The binder, an antibody Fv, covers a patch of loops, strand edges and short helix on a CSD domain-containing protein from Mycobacteriaceae, along with that protein's C-terminal tail. Every structure and outcome here is computed, and none is measured.

Target sequence: MATTGTVRFWNPEEGWGVIDSPETPSGCWAHFTHIQADAVTAARGYRNVDDGQSVEFTWEKVPQDGYEFRVIGVWPAVDTLQ

Starting design: VH: QVQLQESGPGLVKPSETLSLTCTVSGGSISKSYKDWGWIRQPPGKGLEWIGSIHSSGSTFYNPSLKSRVTISVDTSKNQFSLKMNSMTAADTAVYYCARETYGYLPSSPTPLGVIIDYWGQGTLVTVSS VL: QSALTQPPSVSGAPGQRVAISCTGSSANIGAGFPVHWYQQLPRTAPKLLIYGNSQRRSGVPDRFSGSQSGTSASLVITGLQPEDEADYFCQSYDSSLGALVFGTGTKVTVL

Binder residues are marked HC (heavy chain) or LC (light chain), and unmarked residues are the target's. Numbering is sequential along each chain. Each step is compared with the best design so far, and its mutations are dropped unless they are said to carry forward.

## Step 1

Do glutamate in place of HC Ser107 and arginine in place of LC Tyr93 weaken the interaction?

Result: Yes, the predicted interaction weakens. HC Glu107 gains a backbone hydrogen bond to Glu56, but LC Ser58 loses a bond to Gln82. LC Arg93 still meets Val40, though a charged side chain may suit that nonpolar partner less than a ring does.

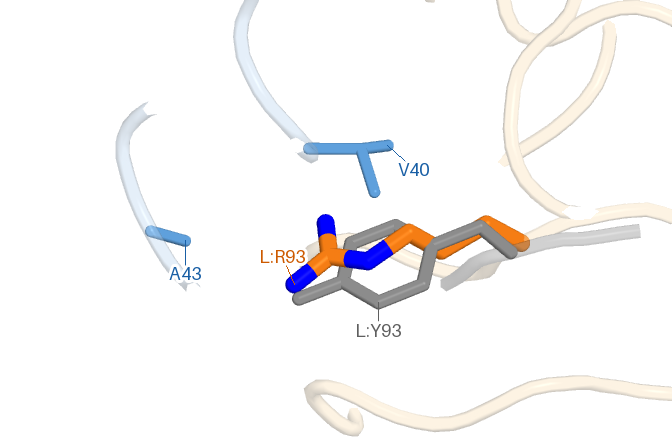
Arginine in place of LC Tyr93 near Val40 and Ala43, with old side chains gray, new ones orange and target residues blue. In every panel, a dashed line is a polar contact in that particular model; the text goes by what most predictions agree on, which may be fewer bonds.

## Step 2

What's the likely effect of tryptophan in place of HC Tyr33 and phenylalanine in place of HC Tyr104?

Result: Likely a gain in binding, and both carry forward. HC Trp33 trades packing against Asn48 and Val49 for Ile35 and Thr41, keeping Tyr46, Pro76 and a hydrogen bond to the Asn48 backbone. Its larger ring may fill this site better. HC Phe104 reaches Gln36 but loses hydrogen bonds to Asp38, Pro76 and Val78.

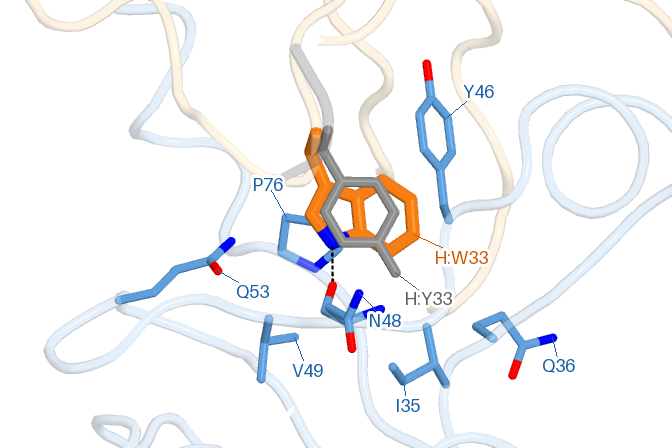
Tryptophan in place of HC Tyr33, with Ile35, Tyr46, Asn48 and Pro76.

## Step 3

How do histidine in place of HC Ser32 and valine in place of HC Asp117 affect the bound state?

Result: The modelled bound state is destabilised. HC His32 keeps the hydrogen bonds to Asp50 and adds packing there and at Asn48, while HC Val117 settles against Leu81. These contacts do not explain the loss.

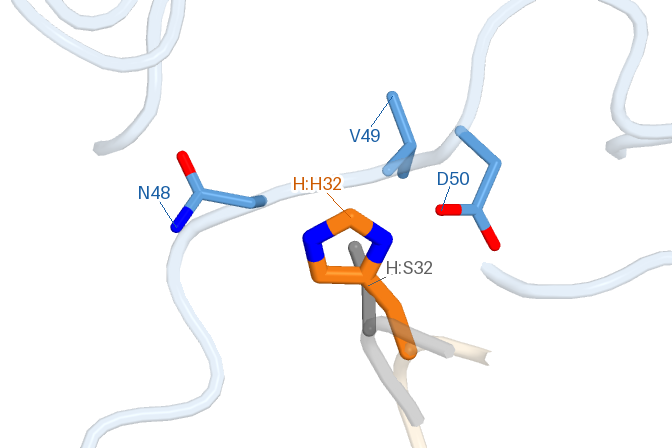
Histidine in place of HC Ser32, with Asn48, Val49 and Asp50.

## Step 4

With leucine in place of HC Lys31 and serine in place of HC Tyr102, does the design gain or lose affinity?

Result: It gains predicted affinity, and both carry forward. HC Leu31, like the lysine, only grazes Asp50. HC Ser102 gives up Asp38, Val40 and Thr41 but hydrogen-bonds to Tyr46. HC Phe104 now pairs backbone to backbone with Pro76 and Val78, perhaps because the smaller serine lets the loop settle.

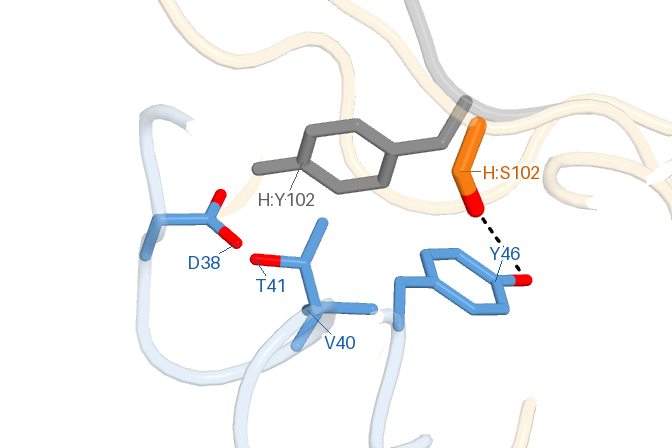
Serine in place of HC Tyr102, with Asp38, Val40, Thr41 and Tyr46.

## Step 5

Do proline in place of HC Gly103 and histidine in place of HC Tyr118 improve binding, or are they a liability?

Result: They're a large predicted liability. HC His118 gains packing against Gln82, but HC Ser102 loses Tyr46 and HC Phe104 loses its backbone bond to Val78. The loop may need a shape that glycine allows and proline forbids.

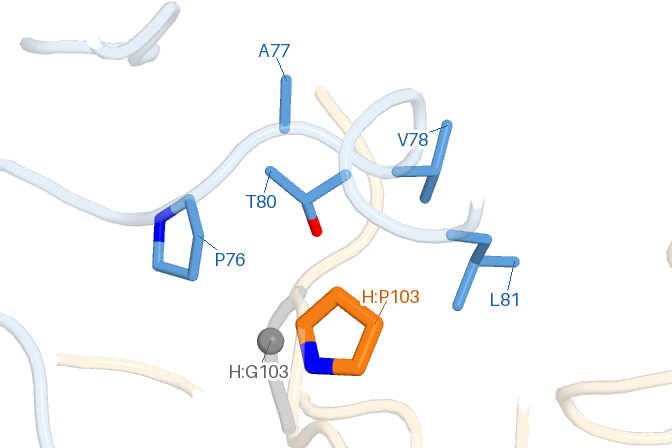
Proline in place of HC Gly103, with Pro76, Val78 and Thr80.

## Step 6

Do isoleucine in place of HC Trp33 and serine in place of HC His54 weaken the interaction?

Result: Yes, the predicted interaction weakens sharply. HC Ile33 rests only against Gln53, giving up all the tryptophan's partners, and has no ring NH to offer Asn48. HC Ser54 loses the histidine's faint touch on Tyr46, and HC Ser102 also lets go of Tyr46.

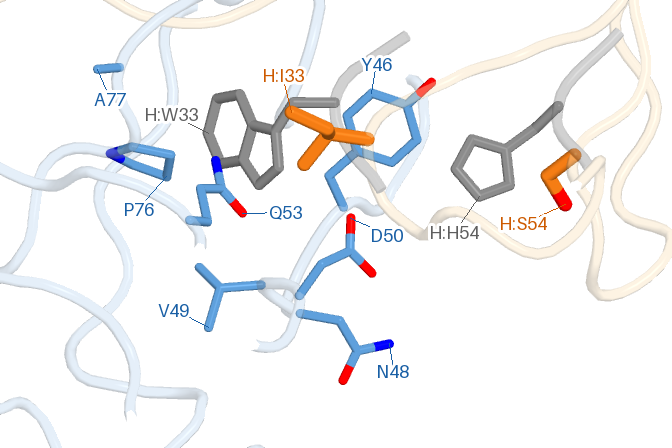
Isoleucine in place of HC Trp33 and serine in place of HC His54, with Tyr46, Asn48, Gln53 and Pro76.

## Step 7

What's the likely effect of glutamate in place of HC Ser107 and glycine in place of LC Phe33?

Result: Likely no real change in binding. HC residue 107 bonds to Glu56 through its backbone with either side chain. LC Gly33 loses Ala39 and Val40, possibly offset as HC Phe104 gains Asp38 and Thr41.

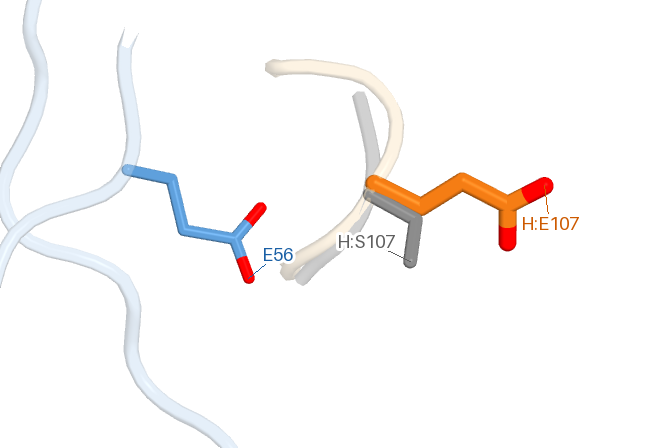
Glutamate in place of HC Ser107, with Glu56.

## Step 8

How would you characterise the impact of glutamine in place of HC Phe60 and tryptophan in place of HC Phe104?

Result: The modelled bound state is essentially unaltered. HC Gln60 stays against Arg44 and hydrogen-bonds to the Ala43 backbone. HC Trp104 adds packing against Ala37 and Pro76, while HC Pro106 slips off Val78.

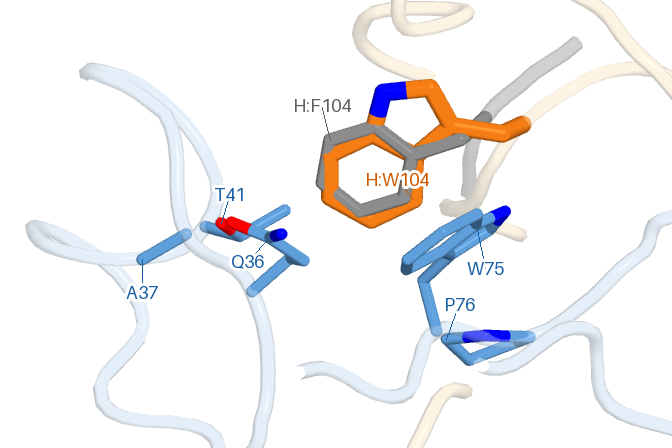
Tryptophan in place of HC Phe104, with Gln36, Ala37, Trp75 and Pro76.

## Step 9

Does the variant with phenylalanine in place of HC Trp33 and isoleucine in place of HC Ser108 gain or lose affinity?

Result: It loses much of its predicted affinity. HC Phe33 keeps Pro76 and meets Gln53, but loses Ile35, Thr41, Tyr46 and the Asn48 bond. Tyrosine and tryptophan can both donate that bond, so a ring alone seems insufficient. HC Ile108 loses the serine's faint contacts with Glu56 and Trp75.

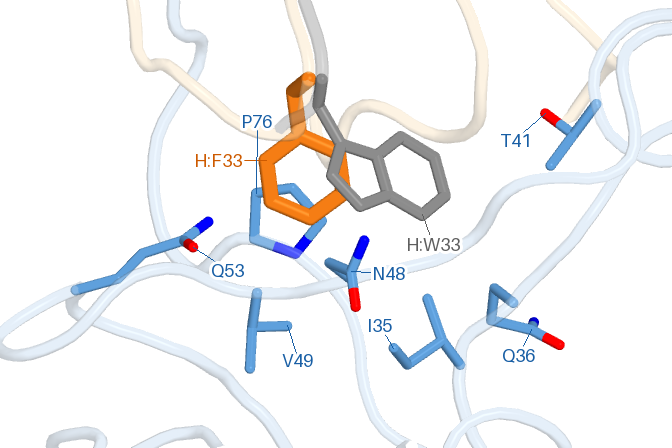
Phenylalanine in place of HC Trp33, with Ile35, Thr41, Asn48, Gln53 and Pro76.

## Step 10

Are glycine in place of HC Ser108 and tyrosine in place of LC Leu100 an improvement or a liability?

Result: They're a predicted liability. HC Gly108 gains a backbone bond to Glu56, and LC Tyr100 skims Arg44 as the leucine does. The contacts leave the loss unexplained.

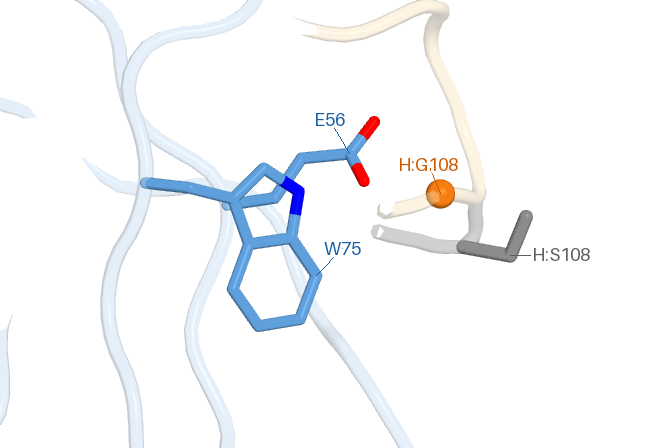
Glycine in place of HC Ser108, with Glu56 and Trp75.

## Step 11

Do aspartate in place of HC Ser108 and phenylalanine in place of HC Leu112 weaken the interaction?

Result: Yes, it is expected to weaken. Neither new residue holds a lasting contact, so the leucine's packing against Val78 disappears, as do the backbone bonds of HC Phe104. The ring may fit poorly, or Glu56 may repel the aspartate.

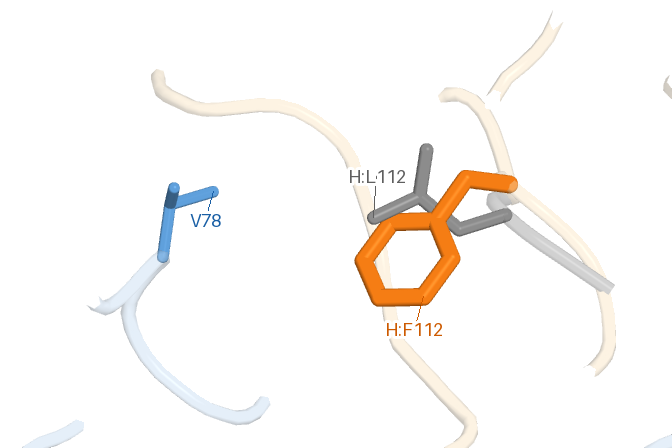
Phenylalanine in place of HC Leu112, with Val78.

## Step 12

What's the likely effect of isoleucine in place of HC Gly103 and tryptophan in place of LC Ser58?

Result: Likely a large loss in binding. LC Trp58 loses the serine's contact with Gln82, and HC Ile103 stays clear of the target. As with proline at that position, HC Ser102 loses Tyr46 and HC Phe104 loses a backbone bond, here to Pro76, again suggesting that the loop needs glycine.

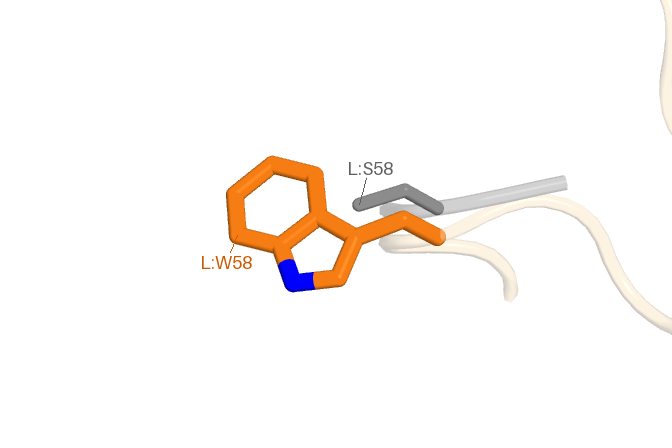
Tryptophan in place of LC Ser58, with the old binder laid onto the new pose and no target residue near enough to draw.

## Step 13

How do proline in place of HC Ser32 and asparagine in place of LC Ser58 affect the bound state?

Result: The modelled bound state is strongly destabilised. Proline has neither a hydroxyl nor a backbone NH, which probably explains why HC Pro32 touches Asp50 without hydrogen-bonding to it. Packing against Asn48 and Val49 goes too. LC Asn58 keeps Gln82 and adds a backbone bond to Thr80.

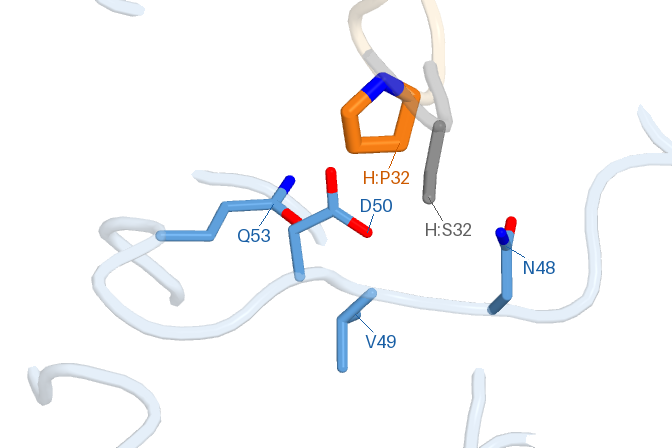
Proline in place of HC Ser32, with Asn48, Val49 and Asp50.

## Step 14

With tyrosine in place of HC Glu100 and tryptophan in place of HC Phe104, is affinity gained or lost?

Result: Predicted affinity falls steeply. HC Tyr100 cannot form the glutamate's salt bridge with Arg44, and HC Asp35 and HC Ser102 lose contact with Tyr46. HC Trp104 broadens its packing and appears tolerated in step 8, so the missing charge is the likelier cause.

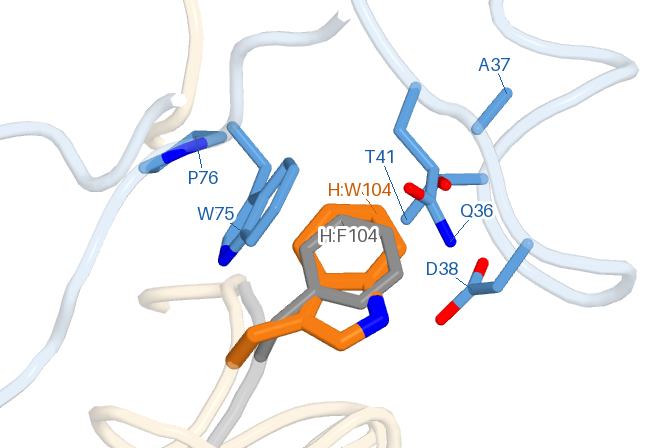
Tryptophan in place of HC Phe104, with Gln36, Ala37, Asp38, Trp75 and Pro76.

## Step 15

Do glycine in place of HC Pro109 and threonine in place of HC Val114 improve binding, or are they a liability?

Result: They're a predicted liability. HC Gly109 gains a backbone bond to Gln36 but loses the proline's packing against Gln36 and Trp75, and may loosen the loop. HC Thr114, like the valine, only brushes Val40 and Arg44.

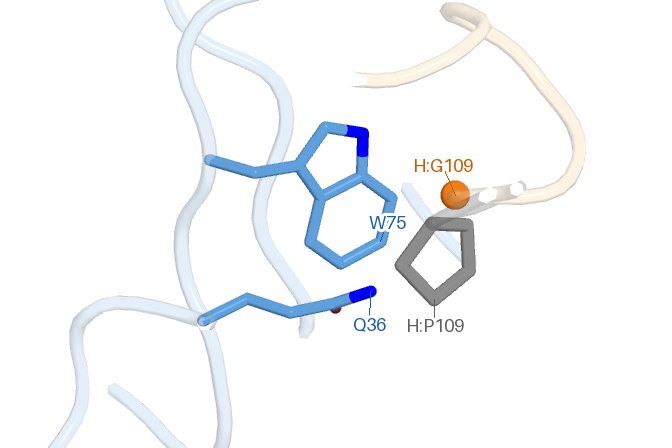
Glycine in place of HC Pro109, with Gln36 and Trp75.

## Step 16

Do tyrosine in place of HC Phe104 and valine in place of HC Pro106 weaken the interaction?

Result: No, the predicted interaction tightens, and both carry forward. With its hydroxyl restored, HC Tyr104 hydrogen-bonds to Asp38 and Thr41. HC Val106 extends its packing to Glu56 and Asp79 and bonds to the Val78 backbone, probably through the NH that proline lacks. LC Tyr51, LC Arg57 and LC Ser58 also gain contacts with Leu81 or Gln82.

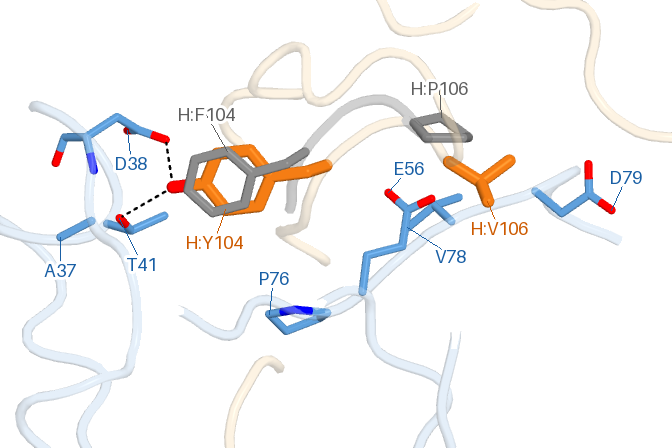
Tyrosine in place of HC Phe104 and valine in place of HC Pro106, with Asp38, Thr41, Glu56, Val78 and Asp79.

## Step 17

What's the likely effect of lysine in place of HC Pro111 and phenylalanine in place of LC Tyr51?

Result: Likely a loss in binding. HC Lys111 lies against Asp38, as the proline does, without forming a salt bridge. Lacking the hydroxyl, LC Phe51 touches Leu81 but no longer bonds to its backbone. Contacts with Gln82 and a hydrogen bond to Tyr46 also go.

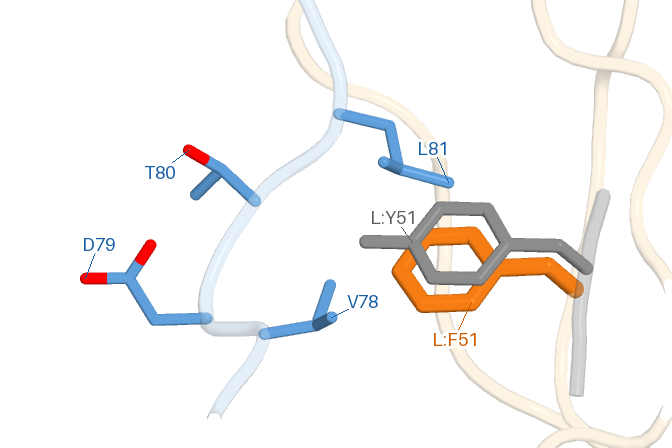
Phenylalanine in place of LC Tyr51, with Thr80 and Leu81.

## What the target wants

The best design overall comes from step 16, with a confidently modelled interface and far better predicted binding than the start. Its net changes are HC Leu31, HC Trp33, HC Ser102 and HC Val106.

Final design: VH: QVQLQESGPGLVKPSETLSLTCTVSGGSISLSWKDWGWIRQPPGKGLEWIGSIHSSGSTFYNPSLKSRVTISVDTSKNQFSLKMNSMTAADTAVYYCARETSGYLVSSPTPLGVIIDYWGQGTLVTVSS VL: QSALTQPPSVSGAPGQRVAISCTGSSANIGAGFPVHWYQQLPRTAPKLLIYGNSQRRSGVPDRFSGSQSGTSASLVITGLQPEDEADYFCQSYDSSLGALVFGTGTKVTVL

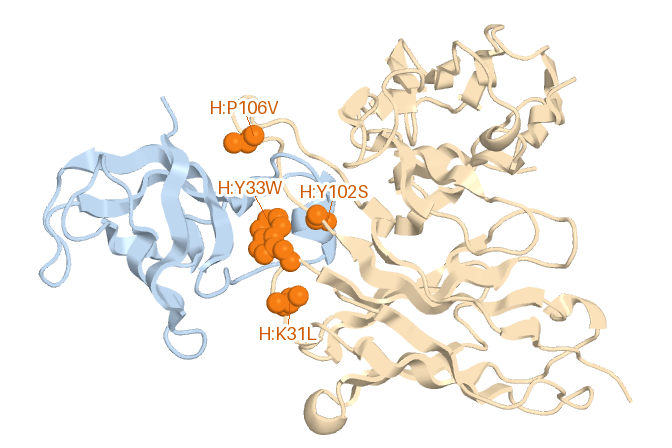
The final complex, with the target pale blue, the binder pale orange and side chains that differ from the start as orange spheres.

Because mutations come in pairs, each position's role is inferred. The predictions favor a large ring with a hydrogen-bond donor at HC 33, reaching Ile35, Tyr46, Pro76 and the Asn48 backbone. They favor acidic residues at HC 35 and HC 100 for Arg44, and serines at HC 32 for Asp50 and HC 102 for Tyr46.

In the long HC loop they favor glycine at 103, then tyrosine at 104 to bond with Asp38 and Thr41, and valine at 106, the last two pairing their backbones with the Pro76 to Val78 stretch. HC Pro109 and HC Leu112 supply nonpolar packing against Trp75 and Val78, while the hydroxyls of LC Tyr51 and LC Ser58 hold the tail.

The predictions argue most strongly against variants that put a side chain at HC 103, proline at HC 32, a residue with no donor at HC 33, or tyrosine in place of the charge at HC 100.